How does a small helical protein hold on to a surface that mixes oily side chains with charged ones? Nonpolar groups favor being shielded from water, while charges are costly to bury without a partner. The target here, a bacterial transposase IS200-like domain-containing protein, poses this problem with a patch of proline, phenylalanine, isoleucine and leucine set among arginines and acidic residues.

Target sequence: MAGYRTLRFAIARYLFHCRFAHRLNGGQEWFFHSCGGLMPNYRRAWMPGGTWFFTVALLQRRDNDLLTRRIDDLREAVRATRRAHPFIIHGWVVLPEHLHCVLELPPDDSDFALRWRLIKMGFSKRLPAGERLSASRRRRGERGIWQRRYWEHLIRDEADFAAHLDYVHFNPVKHGLAARVADWPYSTFHRHVQAGRYPEDWGG

Starting design, a 76-residue minibinder: MLFDIENMSKEERQASLEKLEEIGREKGFTKKEQAKLLWLQIYASNVFGSGEPTPNLKRKAKSAFEDYLAKLIRKH

In silico complex, binder last:
Amino acid sequence: MAGYRTLRFAIARYLFHCRFAHRLNGGQEWFFHSCGGLMPNYRRAWMPGGTWFFTVALLQRRDNDLLTRRIDDLREAVRATRRAHPFIIHGWVVLPEHLHCVLELPPDDSDFALRWRLIKMGFSKRLPAGERLSASRRRRGERGIWQRRYWEHLIRDEADFAAHLDYVHFNPVKHGLAARVADWPYSTFHRHVQAGRYPEDWGG
Amino acid sequence: MLFDIENMSKEERQASLEKLEEIGREKGFTKKEQAKLLWLQIYASNVFGSGEPTPNLKRKAKSAFEDYLAKLIRKH
């Protein structure tokens, strides 16, 4: 019946408009600040756990490839954390010593601090003690390898979501780690290409 | 069953979101209830569409969705 043909529309209503975000990578969405902070928006109110952009980094940033070298340990720590405290991964890029992601929390659980503590601890526990990068930073379960603070940003609307998702996927090219977005293996970009949300030659 | 997440194709998962909206309108789910129900379906679809086997995670995602849907149907 015609009802199944609205699948593409339902996606646009509930998830994000990645297709439109690619077209809005110009300067207009960066001017959006004049509107976004003033009025309540009931569309945002029906996503109560929030969608968040994060930047999380190791203490030692220079000459450190620990996250990519130990990517399987990071994946396992994330998997274990998701099992206990669910979240949706919209985008994730892992760089040698920091990561960026866009995560969506459940409507009745917005505790991203707990999730990051568990991920950091789960990753750190897998590392040999000799992998510690800062002897002056010592915390239970983390082994002192992570920056304590991280950047978090609550995604305000669909345009903000698209801009941050693009930032996440483009980041390896921005840092000069890859010539094309498709060339970076530690990225959700490839899944999005398979889903038809990005062309393979996007960003590069 | 109508919402058999583990056997759904990508297209069928998208169709299920539309059906859940329809059920919510018909049964009178609150905005909070509808948001949680849709979040659980999207989460389960995200887990099952990953391509890597995660049996424990898949089982928990499926149960969370099915149990909540059943709860809402009984309530409304």

Every structure and every effect on binding described here is predicted by computation, not measured.

At the start, the binder's second helix lies against the nonpolar patch, while the following loop and third helix meet target R79, R82 and R83. Each candidate is made from, and compared with, the working design, meaning the best one so far. Mutations always refer to the binder.

## Candidate 1: Y43S

Y43S, in helix 2, is predicted to impair binding severely. The tyrosine rests against target P86, F87 and I88 and donates a hydrogen bond to the backbone of R82. Serine keeps a hydroxyl but probably lacks the reach and surface for either role, and the candidate cannot be placed reliably on the target.

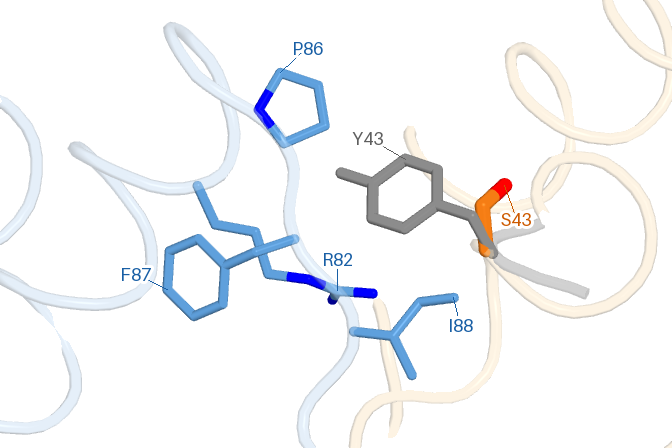
Y43S with target R82, P86, F87 and I88, showing the old side chain in gray, the new one in orange and target residues in blue. The close-ups each come from a single predicted structure, whose polar contacts are dashed; a bond that most other predictions lack is treated as absent in the text.

## Candidate 2: Q14G and Y43S

Combining Q14G with Y43S is also predicted to impair binding greatly, leaving no dependable pose. Binder Q14, in helix 1, has no lasting contact with the target. Glycine may loosen that helix, but losing the tyrosine is enough to account for the result.

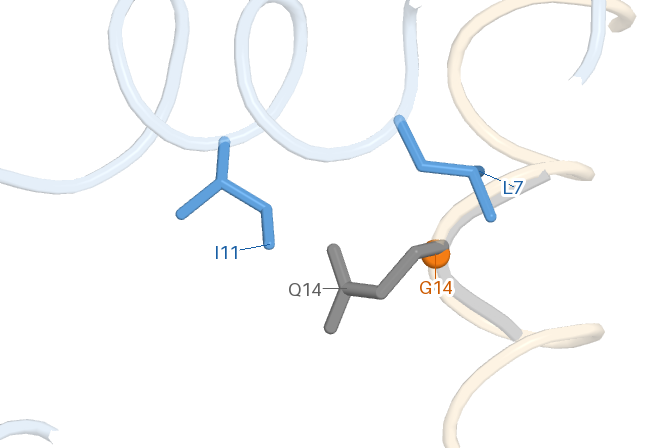
Q14G overlaid on the working design's pose, with target L7 and I11.

## Candidate 3: E11M and K36L

Together, E11M and K36L are predicted to impair binding sharply. Binder E11, in helix 1, has no steady partner, whereas K36, in helix 2, forms a salt bridge with target D108. Leucine cannot replace that charge, a plausible reason why no clear pose emerges, although neither mutation is tested alone.

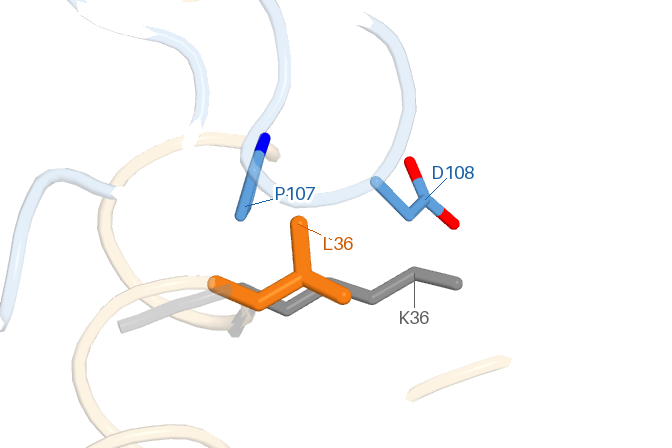
K36L overlaid on the working design's pose, with target P107 and D108.

## Candidate 4: K10E

The charge reversal K10E is predicted to improve binding greatly. The lysine, in helix 1, makes no consistent contact, but glutamate forms a salt bridge with target R197 and lies against A195. The binder shifts, and its E52 loses a salt bridge with target R79. Offering arginine an opposite charge apparently outweighs that loss, and this candidate becomes the working design.

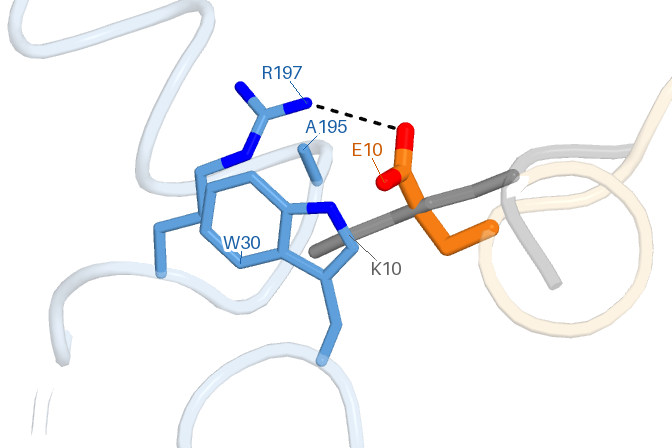
K10E with target W30, A195 and R197, the earlier binder overlaid on the candidate's pose.

## Candidate 5: K36R and Y43H

K36R with Y43H is predicted to impair binding heavily. Beforehand, binder K36 pairs with target D108 and binder Y43 covers target P86, F87 and I88; afterward, the binder's placement is uncertain. Arginine keeps the charge in a different shape, and histidine is a smaller, more polar ring. Either change could be responsible.

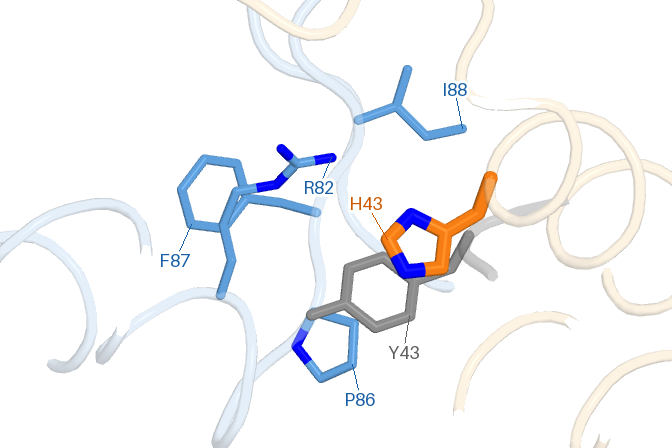
Y43H beside target R82, P86, F87 and I88.

## Candidate 6: N56E

In helix 3, N56E is predicted to impair binding. The asparagine grazes target R83, yet glutamate finds no stable partner. The pose shifts and binder L57 loses contact with target R82. A nearby arginine is evidently no guarantee that an added acid will form a salt bridge.

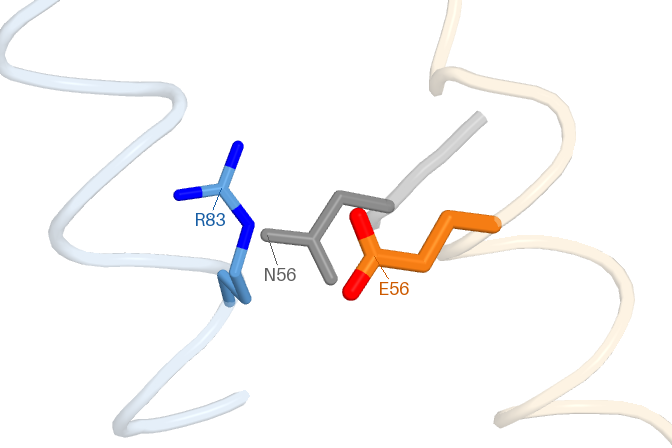
N56E beside target R83.

## Candidate 7: L17S

L17S is predicted to impair binding. This helix 1 leucine leans on target Y42, while serine, in a shifted pose, only brushes target R44. The likely cost is lost nonpolar contact, perhaps along with serine's weaker tendency to form a helix.

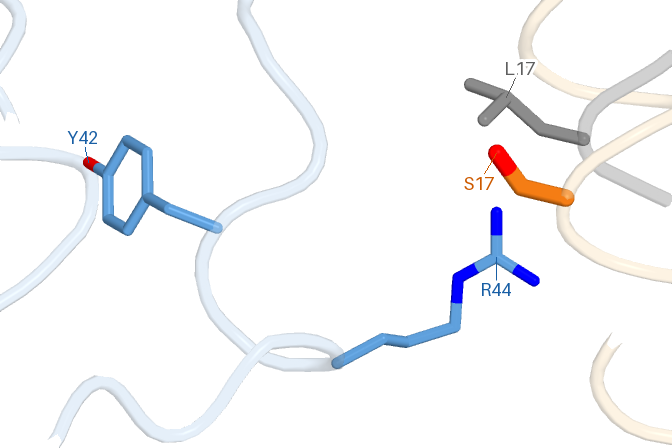
L17S with target Y42 and R44.

## Candidate 8: L38P

Introducing proline through L38P is predicted to impair binding drastically. The leucine has only a glancing contact with target N41, yet the candidate has no trustworthy pose. Proline lacks the backbone hydrogen that a helix uses for bonding, so it probably distorts helix 2 immediately beside binder W39.

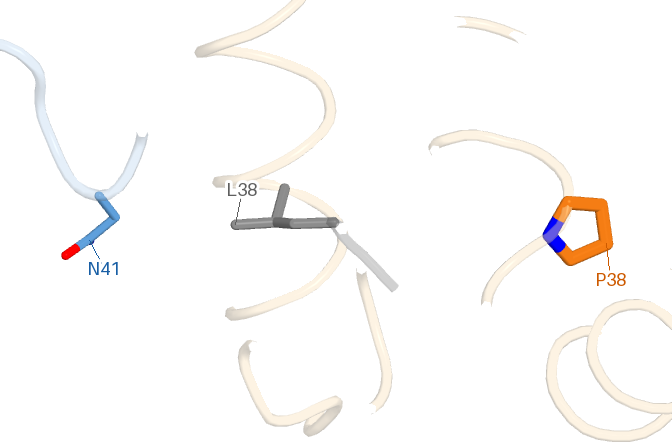
L38P overlaid on the working design's pose, with target N41.

## Candidate 9: S50A

S50A, at the end of helix 2, is predicted to impair binding. Serine lightly touches target R191; after a shift, alanine meets target W92 and hydrogen-bonds through its backbone to target R75. Binder F48 gains contact with target R191, but binder N46 loses its hydrogen bond to target R82. That loss may matter, though these mixed changes give no clear explanation.

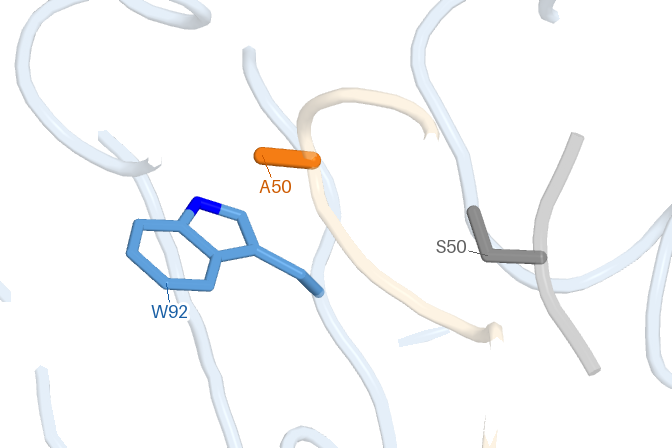
S50A with target W92, the earlier binder overlaid on the candidate's pose.

## Candidate 10: Y43N

Y43N is predicted to impair binding severely. Where tyrosine spans target P86, F87 and I88, asparagine reaches only I88, and the binder adopts a different pose. As with serine, a small polar group seems a poor substitute for a broad ring on this nonpolar surface.

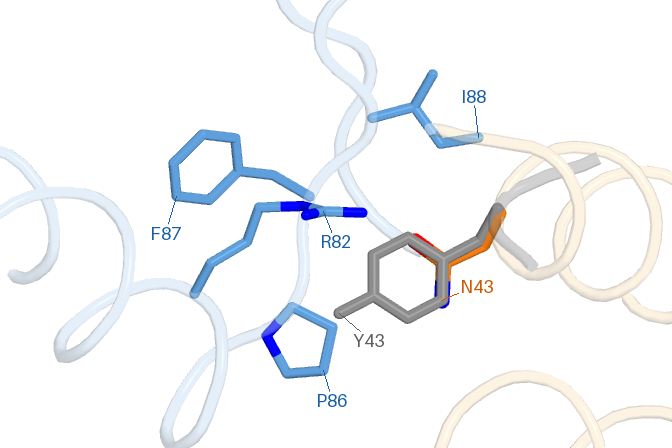
Y43N with target R82, P86, F87 and I88.

## Candidate 11: I42K and T54D

The pair I42K and T54D is predicted to improve binding. In helix 2, isoleucine's contact with target I88 gives way to a salt bridge between lysine and target E104. In the loop, threonine only skims target R79 and R83, whereas aspartate lies against R79 and pairs with R83.

As the pose adjusts, binder E21 gains a salt bridge with target R43, and binder E52 recovers its bridge with target R79. Better charge matching is the likely cause, though the credit cannot be divided. Both mutations join K10E in the working design.

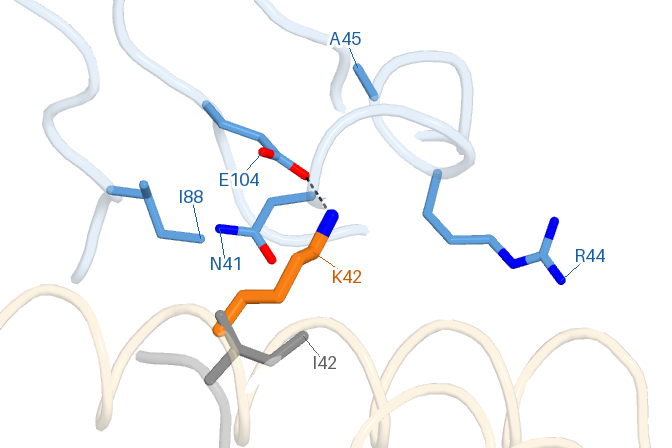
I42K among target N41, R44, A45, I88 and E104.

## Candidate 12: W39L and E52W

Making W39L and E52W together is predicted to impair binding greatly, and no reliable pose remains. Binder W39, in helix 2, nestles between target P86 to I88 and E104 to P107, hydrogen-bonding to the backbone of L105. Leucine is smaller and cannot make that bond, while E52W removes the loop charge that pairs with target R79. Both losses could contribute.

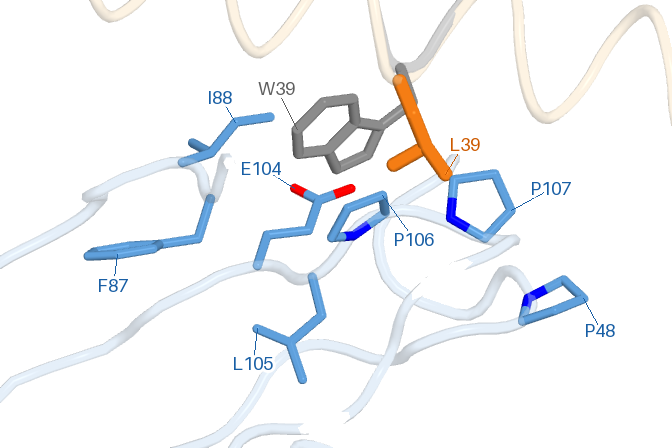
W39L overlaid on the working design's pose, with target P48, F87, I88 and E104 to P107.

## Candidate 13: V47Q

V47Q, in helix 2, is predicted to impair binding sharply. Valine makes only marginal contact with target R82, and glutamine holds none. The binder shifts, bringing its M1 against target H190, R191 and Q194 and moving its R13 away from the like-charged target R197. However, binder E10 loses its bridge to R197, and binder N46 leaves target I88. The damage therefore seems indirect, arising from how the whole binder sits.

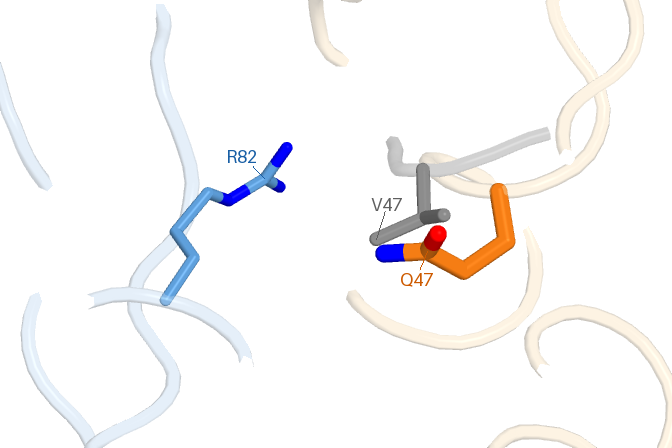
V47Q beside target R82.

## Candidate 14: W39L

On its own, W39L is still predicted to impair binding severely, with no credible placement on the target. Keeping binder E52 does not compensate. Leucine is hydrophobic, but presumably cannot replace tryptophan's wide, flat ring or its hydrogen bond to target L105.

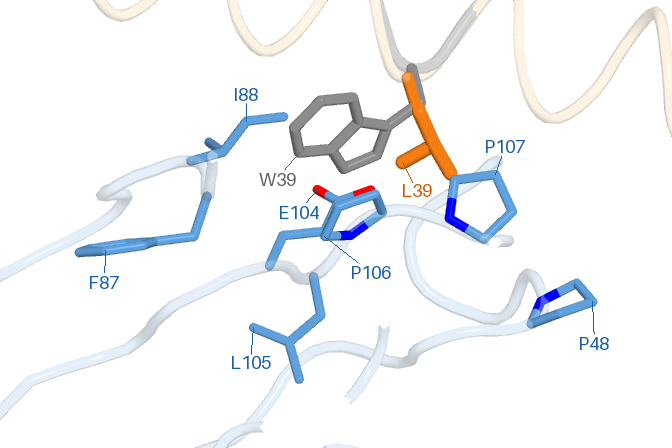
W39L overlaid on the working design's pose, near target P48, F87, I88 and E104 to P107.

## Candidate 15: A35I and N46M

A35I and N46M, both in helix 2, are predicted to leave binding about the same. Isoleucine keeps alanine's contact with target P107 and adds P48. Methionine retains contact with target I88 and adds H90, but gives up asparagine's hydrogen bonds to target R82 and the I89 backbone.

The accompanying shift puts binder K42 near the positive target R44 and separates binder E21 from target R43. Nonpolar gains may offset polar losses, and neither mutation is kept.

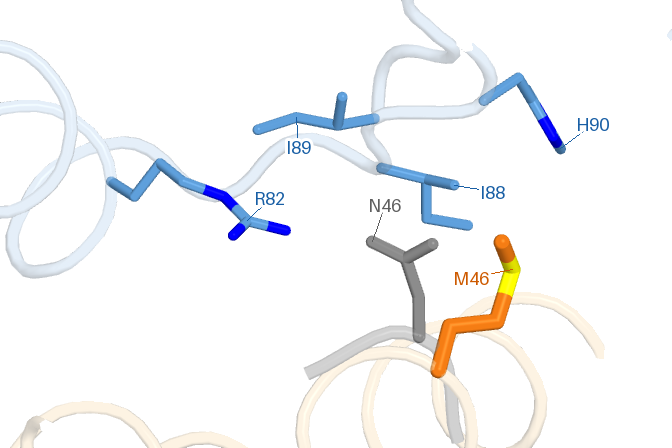
N46M with target R82, I88, I89 and H90.

## Candidate 16: W39M

W39M is predicted to impair binding heavily. The binder takes a different pose, in which methionine touches target P48 and P107 but lacks tryptophan's contacts with P86 to I88 and its bond to L105. A flexible nonpolar chain appears no more able than leucine to stand in for the ring.

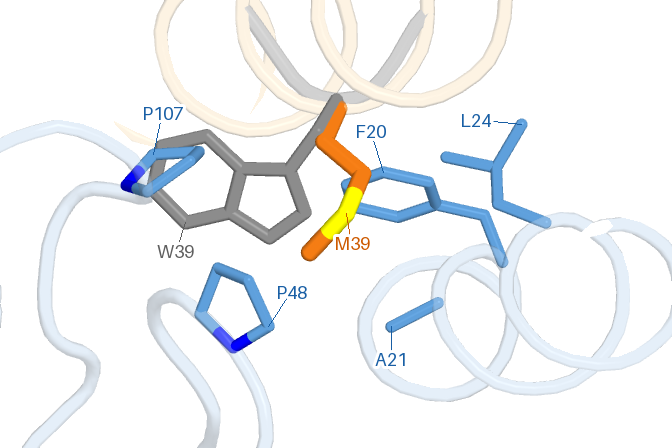
W39M with target F20, A21, L24, P48 and P107, the earlier binder overlaid on the candidate's pose.

## Candidate 17: Y43W

With Y43W, predicted binding is essentially unchanged. Like tyrosine, tryptophan covers target P86 and I88, and it hydrogen-bonds to the backbone of F87. A shift breaks the bridge from binder E21 to target R43 but also separates binder R13 from target R197. The position seems to accept another large aromatic ring, though the working design keeps tyrosine.

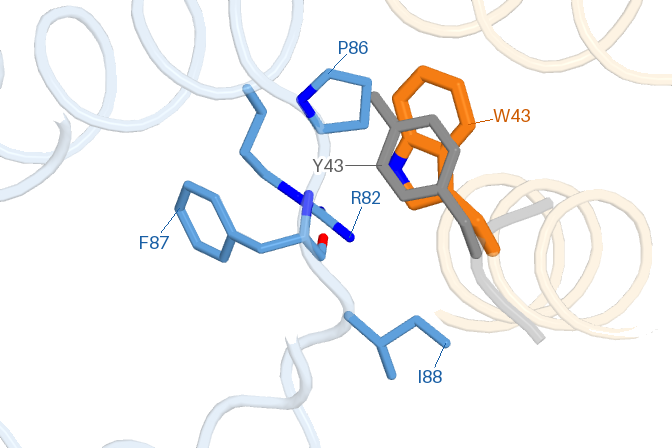
Y43W against target R82, P86, F87 and I88.

## Candidate 18: E18Y

E18Y, in helix 1, is predicted to improve binding. Glutamate's salt bridge with target R43 is replaced by a faint contact between tyrosine and target P40, which does not itself explain the gain. The shifted pose takes binder R13 away from target R197, possibly easing repulsion, although the same separation accompanies V47Q and Y43W without a net benefit. E18Y enters the working design.

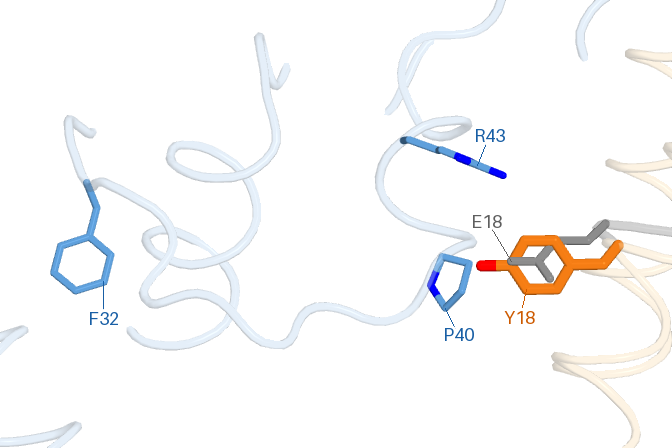
E18Y with target F32, P40 and R43.

## The resulting design

The best design overall carries K10E, E18Y, I42K and T54D. Together they are predicted to improve binding greatly over the start, and the interface is modelled with confidence.

Final sequence: MLFDIENMSEEERQASLYKLEEIGREKGFTKKEQAKLLWLQKYASNVFGSGEPDPNLKRKAKSAFEDYLAKLIRKH

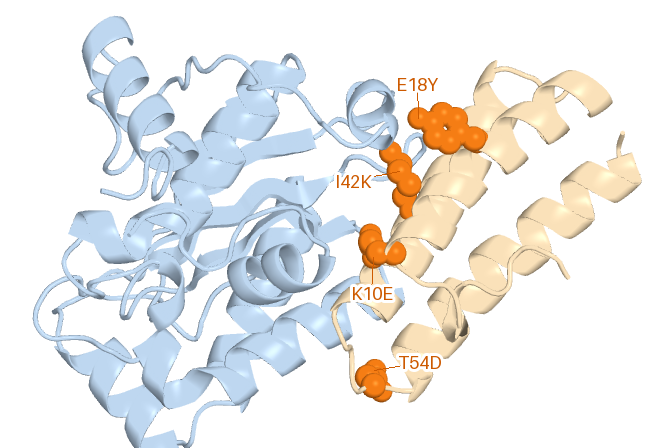
The whole final complex, with the target in pale blue, the binder in pale orange and side chains that differ from the start as orange spheres.

## What this target wants

The predictions favor an aromatic center on binder helix 2. Position 39 calls for tryptophan, which fits between target P86 to I88 and E104 to P107 and bonds to the L105 backbone. Position 43 needs a large ring, tyrosine or tryptophan. In the final model, binder N46 adds hydrogen bonds to target R82 and I89, while binder L57 rests on target R82 and R83.

Around that center, the predictions favor well-placed opposite charges. Binder E10, E21, E52 and D54 pair with target R197, R44, R79 and R83, respectively, and binder K36 and K42 pair with target D108 and E104. Not every salt bridge is worth keeping, since tyrosine is preferred to glutamate at binder position 18.

On the binder, the predictions argue against leucine or methionine at 39, small polar residues at 43, and proline at 38 within the central helix. They also disfavor L17S, V47Q, S50A and N56E, each of which shifts the pose, so even a residue with little direct contact should be judged by its effect on the whole interface.